User: The target is ATP synthase mitochondrial F1 complex assembly factor 1, from the Chlorella clade.

Target sequence: MQAARGGSKAAQSLWQLYVQQRGHSIGSSLPSSKNLWDVVNRQRMEPHGAEAVRDIWMEFHADPAKNRIATGLTAPRYLKFQENAAQSPIFVLPVFKGPNAFENFMVQCQLPLVLFTTLEEYKQRGPSAQPHMVLTHYTELMSDKNIVLVRGDILQPTICSRGEAEQLTRLLHDFYTQDQKYSFVHAFNHRQADFDYKRMLDSMGHDTAQLPRD

Starting minibinder: MTEEELFEKLKKDIEEFKKKYPAVNSNPLLALLVLAKPGLKIDGTPFKNGEEMYEYYKKELEEFEKLIKKQ

A model of the two together, with the target as the first chain:
């Protein structure tokens, strides 16, 4: 039998390994639970429209000493993200660390979760690599208020700062919801010979003269 | 060997690695190819030439194999 992607249970996704390990070490009470009302008080959110809900959500996560971030998406933007993430569940995104250096994050979409893991983590830990940041998308208010609330939990803050997590989140949502940017995501998943990381970095505004040519 | 030939050699090495370890998640290997094509190290800095690129990523595959064998 050919070892197709679905033919081996031992070839688990990074998300599956992450969930298994967190379940054993943390139990069932994860910060990234599927239920928004385990995170915030429903009565505080319910009487408000989308703009106020977003403000409450952002204030709830404002403490810079906490290793978490927050943002929000409109319902149409989330639905586009959801559709594209289902078709193209993996990607790579950079975080720049200096003029000639950046950290590359593997992105794995298993909505409502998105996992971010550096390639250096894979170098150091191989199959035991752990994500550095995890996003959770909460859809409970999508139909009624046209908003999806997003929380990021930073598991390795020495590697991924709050500002870097916010940048990764913004890049993720932009690349998965803007047609021009999504062409890179689609190529990475489905047409890898056509994927051009240097061209992607150029579209993000970085000078190609400082990077090797393709 | 040209840079293109060295990149194709790395692709073959990775394909052989995936066949040897079909149970291992191959997503990190795809990311290595994405970086190798433009000549970038894991930290995003450039290689001097294709020979440095190939030796670097060959070494990364060897180190990944060691971690697999520890399981």
């Amino acid at each position: 039998m050919q070892a197709a992607r679905g033919g081996s249970k031992a070839a688990q996704s990074l998300w599956q390994l992450y969930v298994q390990q967190r379940g054993h070490s943390i139990g069932s009470s994860l910060p990234s639970s599927k239920n928004l009302w385990d995170v915030v008080n429903r009565q505080r959110m319910e009487p408000h429209g989308a703009e106020a809900v977003r403000d409450i959500w952002m204030e709830f996560h404002a403490d810079p000493a906490k290793n978490r971030i927050a943002t929000g998406l409109t319902a149409p933007r989330y639905l586009k993200f959801q559709e594209n993430a289902a078709q193209s569940p993996i990607f790579v995104l950079p975080v720049f660390k200096g003029p000639n250096a950046f950290e590359n994050f593997m992105v794995q979409c298993q909505l409502p979760l998105v996992l971010f893991t550096t390639l250096e983590e894979y170098k150091q830990r191989g199959p035991s690599a752990q994500p550095h940041m995890v996003l959770t998308h909460y859809t409970e208010l999508m139909s009624d208020k046209n908003i999806v609330l997003v929380r990021g939990d930073i598991l390795q803050p020495t590697i991924c700062s709050r500002g870097e997590a916010e940048q990764l989140t913004r890049l993720l949502h932009d690349f998965y919801t803007q047609d021009q940017k999504y062409s890179f995501v689609h190529a990475f998943n489905h047409r890898q010979a056509d994927f051009d990381y240097k061209r992607m970095l150029d579209s993000m505004g970085h000078d190609t003269a400082q990077l090797p040519r393709d | 060997m040209t840079e293109e030939e060295l990149f194709e050699k790395l692709k073959k090495d990775i394909e052989e690695f995936k066949k040897k370890y079909p149970a291992v998640n191959s997503n990190p290997l795809l990311a290595l190819l994405v970086l190798a094509k433009p000549g970038l190290k894991i930290d995003g800095t450039p290689f001097k030439n294709g020979e440095e690129m190939y030796e670097y990523y060959k070494k990364e595959l060897e180190e990944f194999e060691k971690l697999i064998k520890k399981q």

All structures and binding effects here are predictions, not measurements, and may be mistaken.

In the first round, can the L40I variant out-bind the starting design?

Model: No, it is predicted to fall short. Binder Leu40 sits in a loop and grazes target Phe102. Isoleucine is similarly hydrophobic but branches nearer the backbone, which may suit this loop less well. The variant has no reliable placement on the target, so the cause is uncertain.

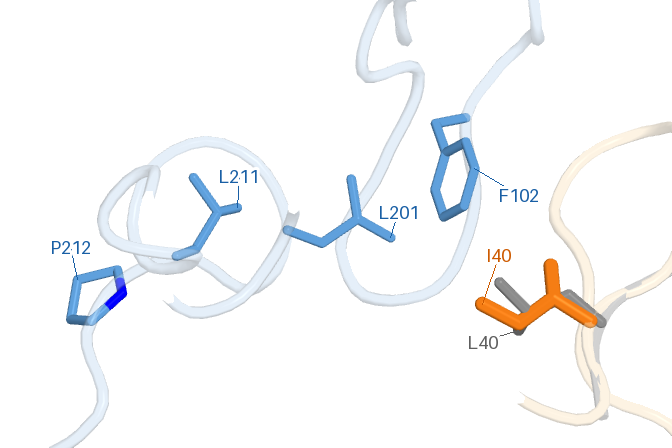
L40I near target Phe102 and Leu201, with the old side chain gray, the new one orange and target residues blue. Throughout, dashed lines are the polar contacts of just the one model drawn; some don't hold up in repeat predictions, and the text doesn't count them.

User: Is A31L/V34N a gain-of-affinity pair of edits?

Model: No, it reduces predicted affinity. In the binder's second helix, Ala31 rests against target Leu119, and Val34 against target Phe188, Phe195 and Tyr197. The variant's binding mode is unclear. Leucine may crowd its site, or polar asparagine may suit the aromatic patch poorly, but the effects cannot be separated.

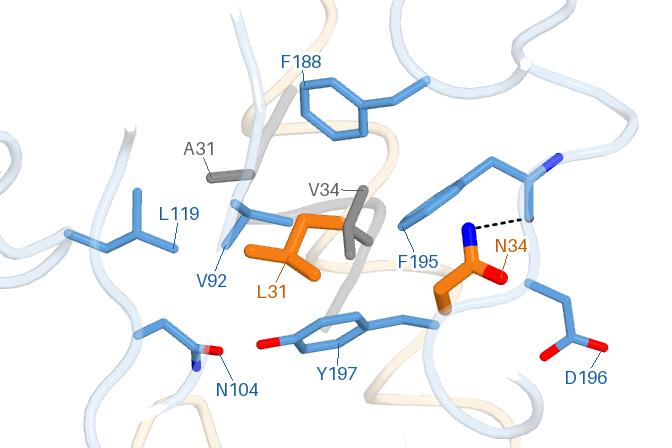
A31L/V34N beside target Leu119, Phe188, Phe195 and Tyr197.

User: How would G44F change the binder's engagement with the target?

Model: It weakens modelled engagement. Binder Gly44, in a loop, brushes target Asn100, Phe102, Asn104 and Leu211. With phenylalanine, no convincing complex emerges. The loop may need glycine's backbone freedom or lack room for a ring.

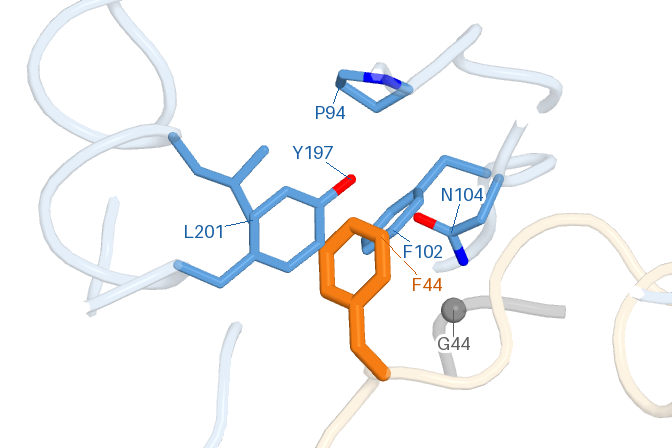
G44F overlaid on the earlier pose, near target Pro94, Phe102 and Asn104.

User: Is this binder improved by K37Y?

Model: It appears not; predicted binding worsens. Lys37, in the binder's second helix, hydrogen-bonds to the backbone of target Ala193. A stiff tyrosine ring may be unable to reproduce that flexible reach, though the variant's position is too uncertain to tell.

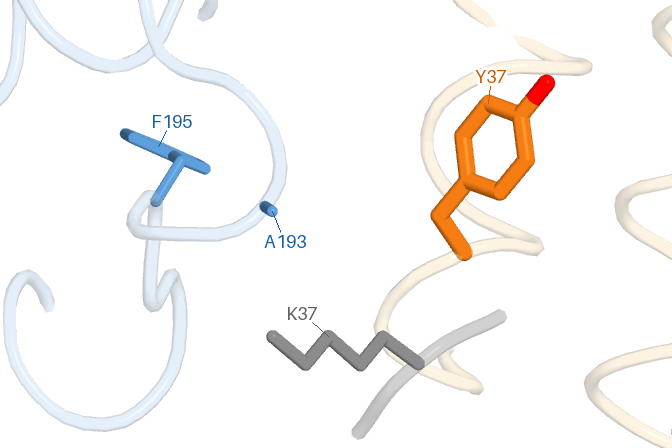
K37Y overlaid on the earlier pose, beside target Ala193 and Phe195.

User: Explain whether the P38R variant gains or loses affinity compared with the best design so far.

Model: It loses predicted affinity. Pro38, also in the binder's second helix, only skims target Lys198. Arginine would bring bulk and positive charge near that lysine. Crowding or repulsion is plausible, but there is no dependable structure of the variant complex to show either.

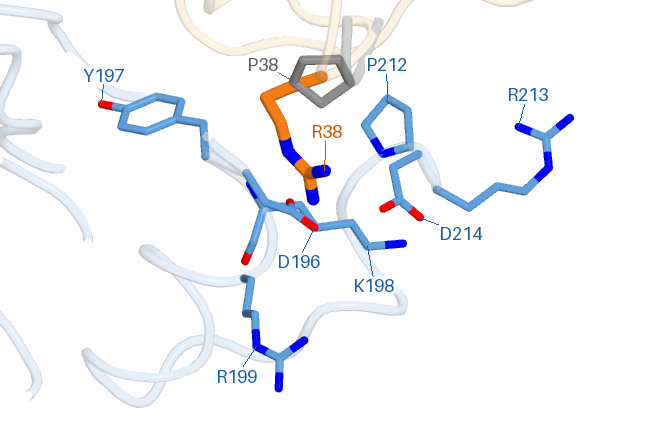
P38R overlaid on the earlier pose, near target Asp196, Lys198 and Arg199.

User: What's I42P likely to do to binding?

Model: It is expected to diminish it. Binder loop residue Ile42 lies against target Leu119, Glu120 and Lys123, and its backbone hydrogen-bonds to target Asn104. Proline restricts the backbone, lacks an amide hydrogen and has less reach, so it could disturb both roles. The variant's own contacts remain unresolved.

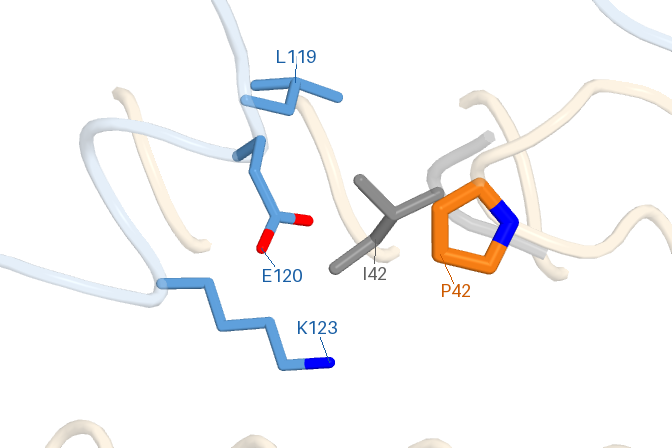
I42P overlaid on the earlier pose, beside target Leu119, Glu120 and Lys123.

User: Can the A31M/L35N variant out-bind the best design so far?

Model: No, it falls short in the prediction, so the starting design stays. On the binder's second helix, Ala31 meets target Leu119, while Leu35 meets target Asn104, Leu119 and Tyr197. The variant cannot be placed reliably. As in round two, a larger residue 31 accompanies a polar replacement on the contact face, and either could be responsible.

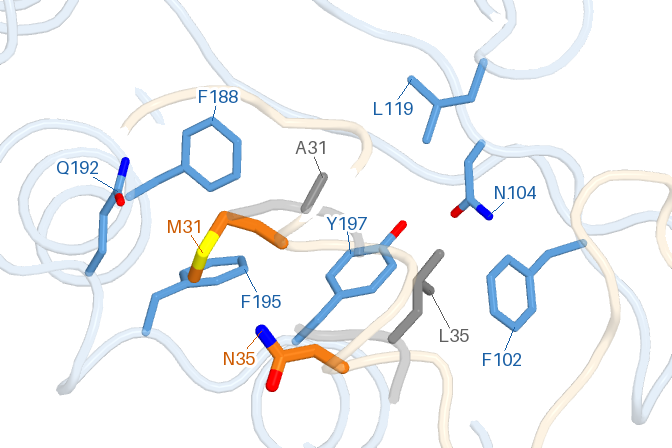
A31M/L35N near target Asn104, Leu119 and Tyr197.

User: Is A23E/P28F a gain-of-affinity pair?

Model: Yes, predicted affinity improves greatly, and both edits carry forward. In the binder's second helix, Pro28 contacts target Tyr122, whereas Phe28 reaches target Leu119 too. Binder loop residue Ala23 grazes target Ser8 and Ala11, while Glu23 makes no lasting contact.

Elsewhere, binder Leu30 gains target Phe188, while binder Ile42 and Phe64 lose target Glu120 and Pro127, respectively. The ring's broader hydrophobic packing is a plausible explanation, but neither edit is tested alone.

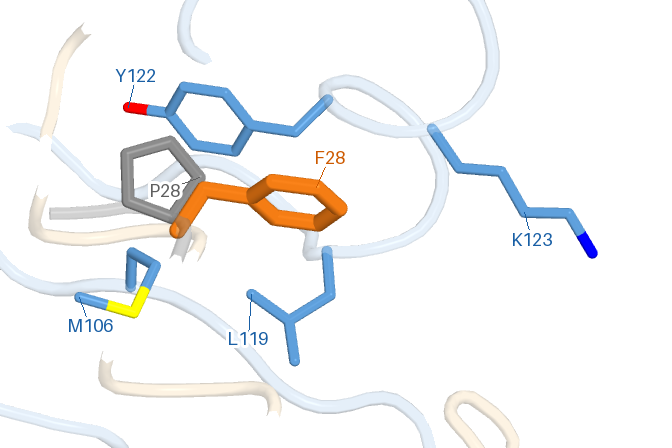
P28F among target Met106, Leu119, Tyr122 and Lys123.

User: How would I42K change this new design's engagement?

Model: It weakens predicted engagement. Binder Ile42 has its backbone bond to target Asn104 and packing against target Leu119 and Lys123. Lysine trades these for a salt bridge with target Glu120, close to the like charge of Lys123.

Binder Asn25, Asn27 and Phe28 pick up contacts, but binder Leu30, Val34 and Leu35 lose target Phe188, Tyr197 and Leu119, respectively. The gains apparently fail to repay the lost packing and bond.

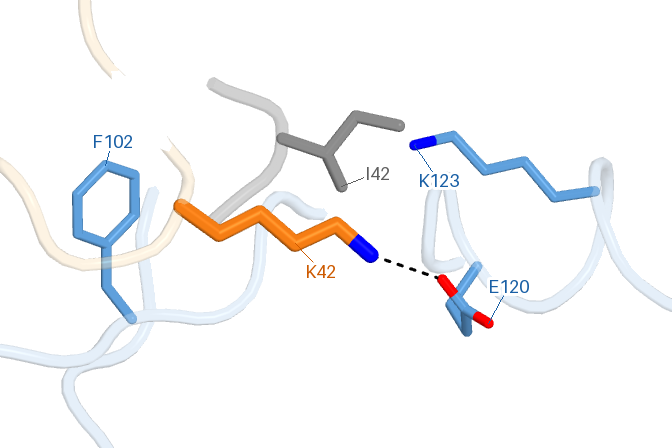
I42K near target Glu120 and Lys123, with the old binder overlaid on the new pose.

User: Is the binder improved by the opposite charge, I42E?

Model: It appears not; computed binding worsens. Binder Glu42 keeps the backbone bond to target Asn104 and forms a salt bridge with target Lys123. However, it no longer covers target Leu119, and binder Phe28 also shifts from Leu119 to Lys123. Together with proline and lysine, this suggests that isoleucine's nonpolar shape matters more here than a charge pair.

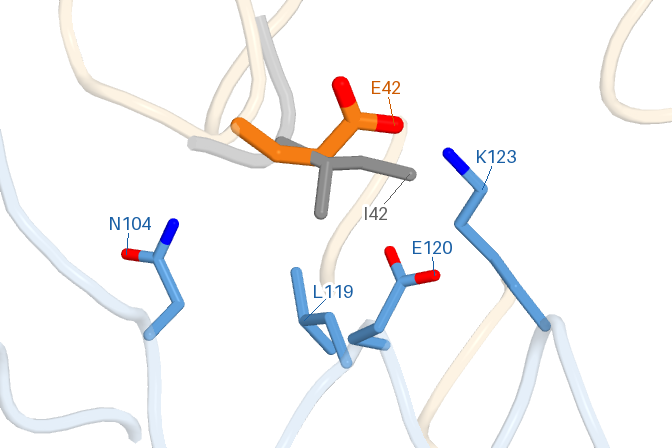
I42E beside target Asn104, Leu119, Glu120 and Lys123.

User: Explain whether K37L/Y56E gains or loses affinity against the best design so far.

Model: It loses a great deal of predicted affinity, leaving no trustworthy bound arrangement. Leucine's side chain cannot replace the hydrogen bond from binder Lys37 to target Ala193, a loss that could also explain K37Y. Tyr56, in the binder's third helix, only brushes target Lys123, but glutamate there might unsettle the binder's fold. Each edit's share is unknown.

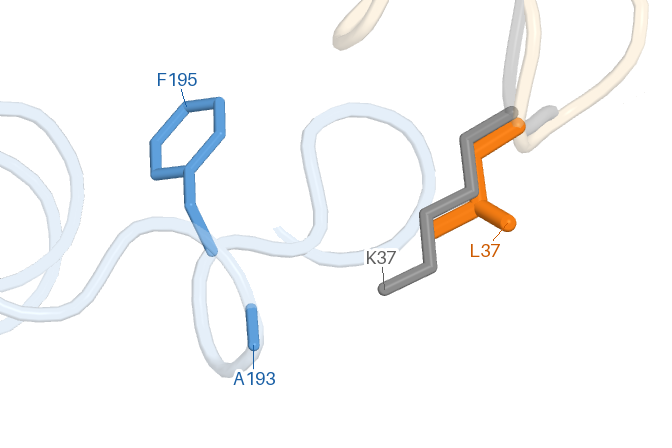
K37L overlaid on the earlier pose, near target Ala193 and Phe195.

User: What's L40Q/D43E likely to do to binding?

Model: Likely diminish it sharply, according to the prediction. In the binder's loop, Leu40 now rests on target Phe102, and Asp43 shares a backbone-to-backbone hydrogen bond with that residue. No clear docking emerges for the variant. Polar glutamine may cover the ring poorly, or the longer glutamate may alter the loop shape supporting the bond.

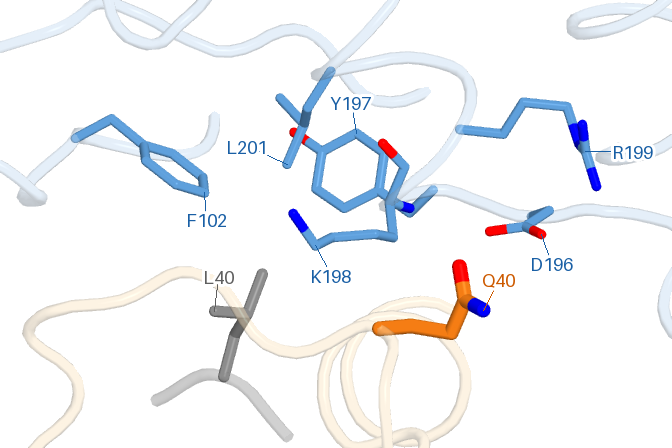
L40Q overlaid on the earlier pose, near target Phe102, Tyr197 and Leu201.

User: Can the V34A variant out-bind the best design so far?

Model: Yes, it is predicted to, and the edit is kept. Binder Val34 touches target Phe188, Phe195 and Tyr197; alanine retains the phenylalanines and gives up the tyrosine. The contacts alone do not explain the gain. Alanine favors helices and may seat more easily, while staying nonpolar, unlike the asparagine in round two.

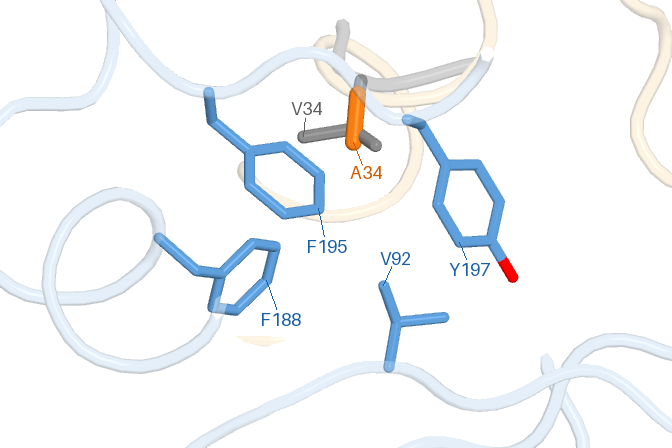
V34A among target Val92, Phe188, Phe195 and Tyr197.

User: Is P38A a gain-of-affinity edit on top of that?

Model: Yes, modelled affinity improves, and it carries forward. Binder Pro38 by now leans on target Lys198, and alanine does the same. Binder Asn25 gains target Met106 and binder Ala31 gains target Val92, while binder Gln71 loses its packing with target Pro127. Replacing proline may let the second helix settle better, provided the replacement avoids arginine's bulk and charge.

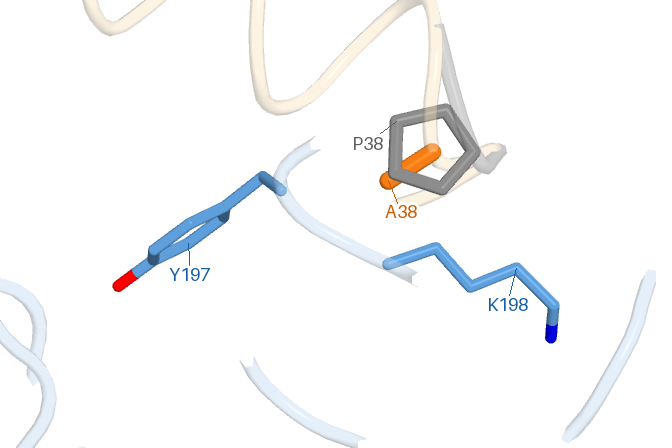
P38A beside target Tyr197 and Lys198.

User: How would K48S change engagement?

Model: It leaves predicted engagement about the same, so it is not kept. Neither lysine nor serine at this binder loop position holds a consistent target contact, which probably explains the tie.

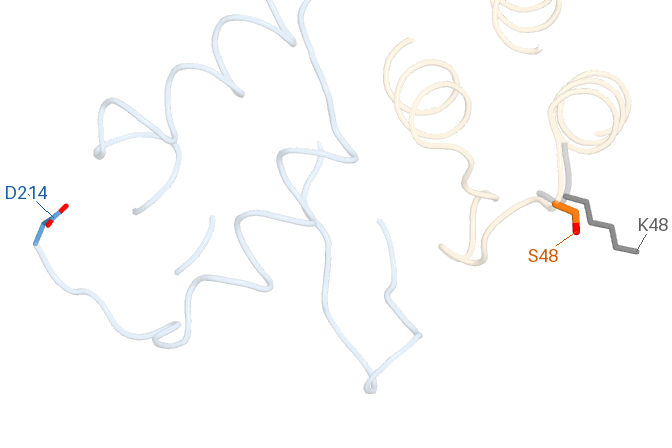
K48S shown with target Asp214.

User: Which design is best overall?

Model: The one carrying A23E/P28F/V34A/P38A. It is predicted to bind far better than the start, with a confidently modelled interface.

Final sequence: MTEEELFEKLKKDIEEFKKKYPEVNSNFLLALLALAKAGLKIDGTPFKNGEEMYEYYKKELEEFEKLIKKQ

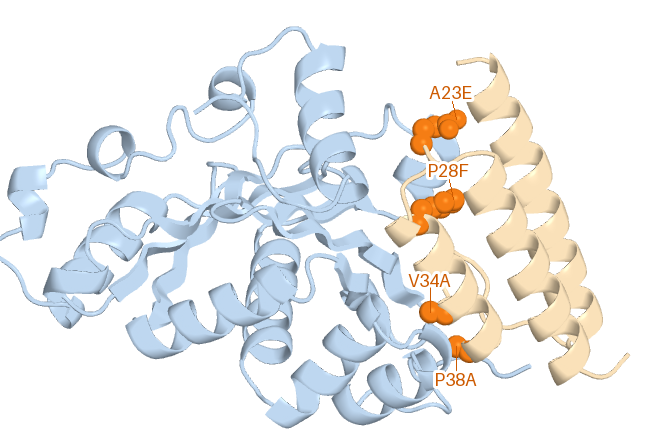
The final complex, with the target pale blue, the binder pale orange and side chains that differ from the start as orange spheres.

User: What does this target want from a binder?

Model: The predictions favor a largely nonpolar face on the second helix, mixing large and small side chains. Binder Phe28, introduced together with Glu23, spreads over target Met106, Leu119, Tyr122 and Lys123. Binder Leu30 and Leu35 cover target Phe188 and Tyr197, respectively. Alanine suits binder positions 31, against target Val92 and Leu119; 34, against Phe195; and 38, against Lys198.

Polar contacts surround that face. Binder Asn27 bonds to the backbone of target Phe91 and Val107, and binder Lys37 to that of target Ala193. In the binder's loop, the predictions favor keeping Leu40 against target Phe102, Ile42 with its backbone bond to target Asn104, and glycine at 44. From the third helix, binder Glu60 pairs with target Lys123 and binder Phe64 meets target Tyr122, though no edit tests either.

The predictions disfavor charge or proline at binder position 42, isoleucine at 40, arginine at 38, and aromatic rings at 37 or 44. Enlarging residue 31 or making 34, 35 or 40 polar also looks unfavorable, although that evidence comes only from paired edits.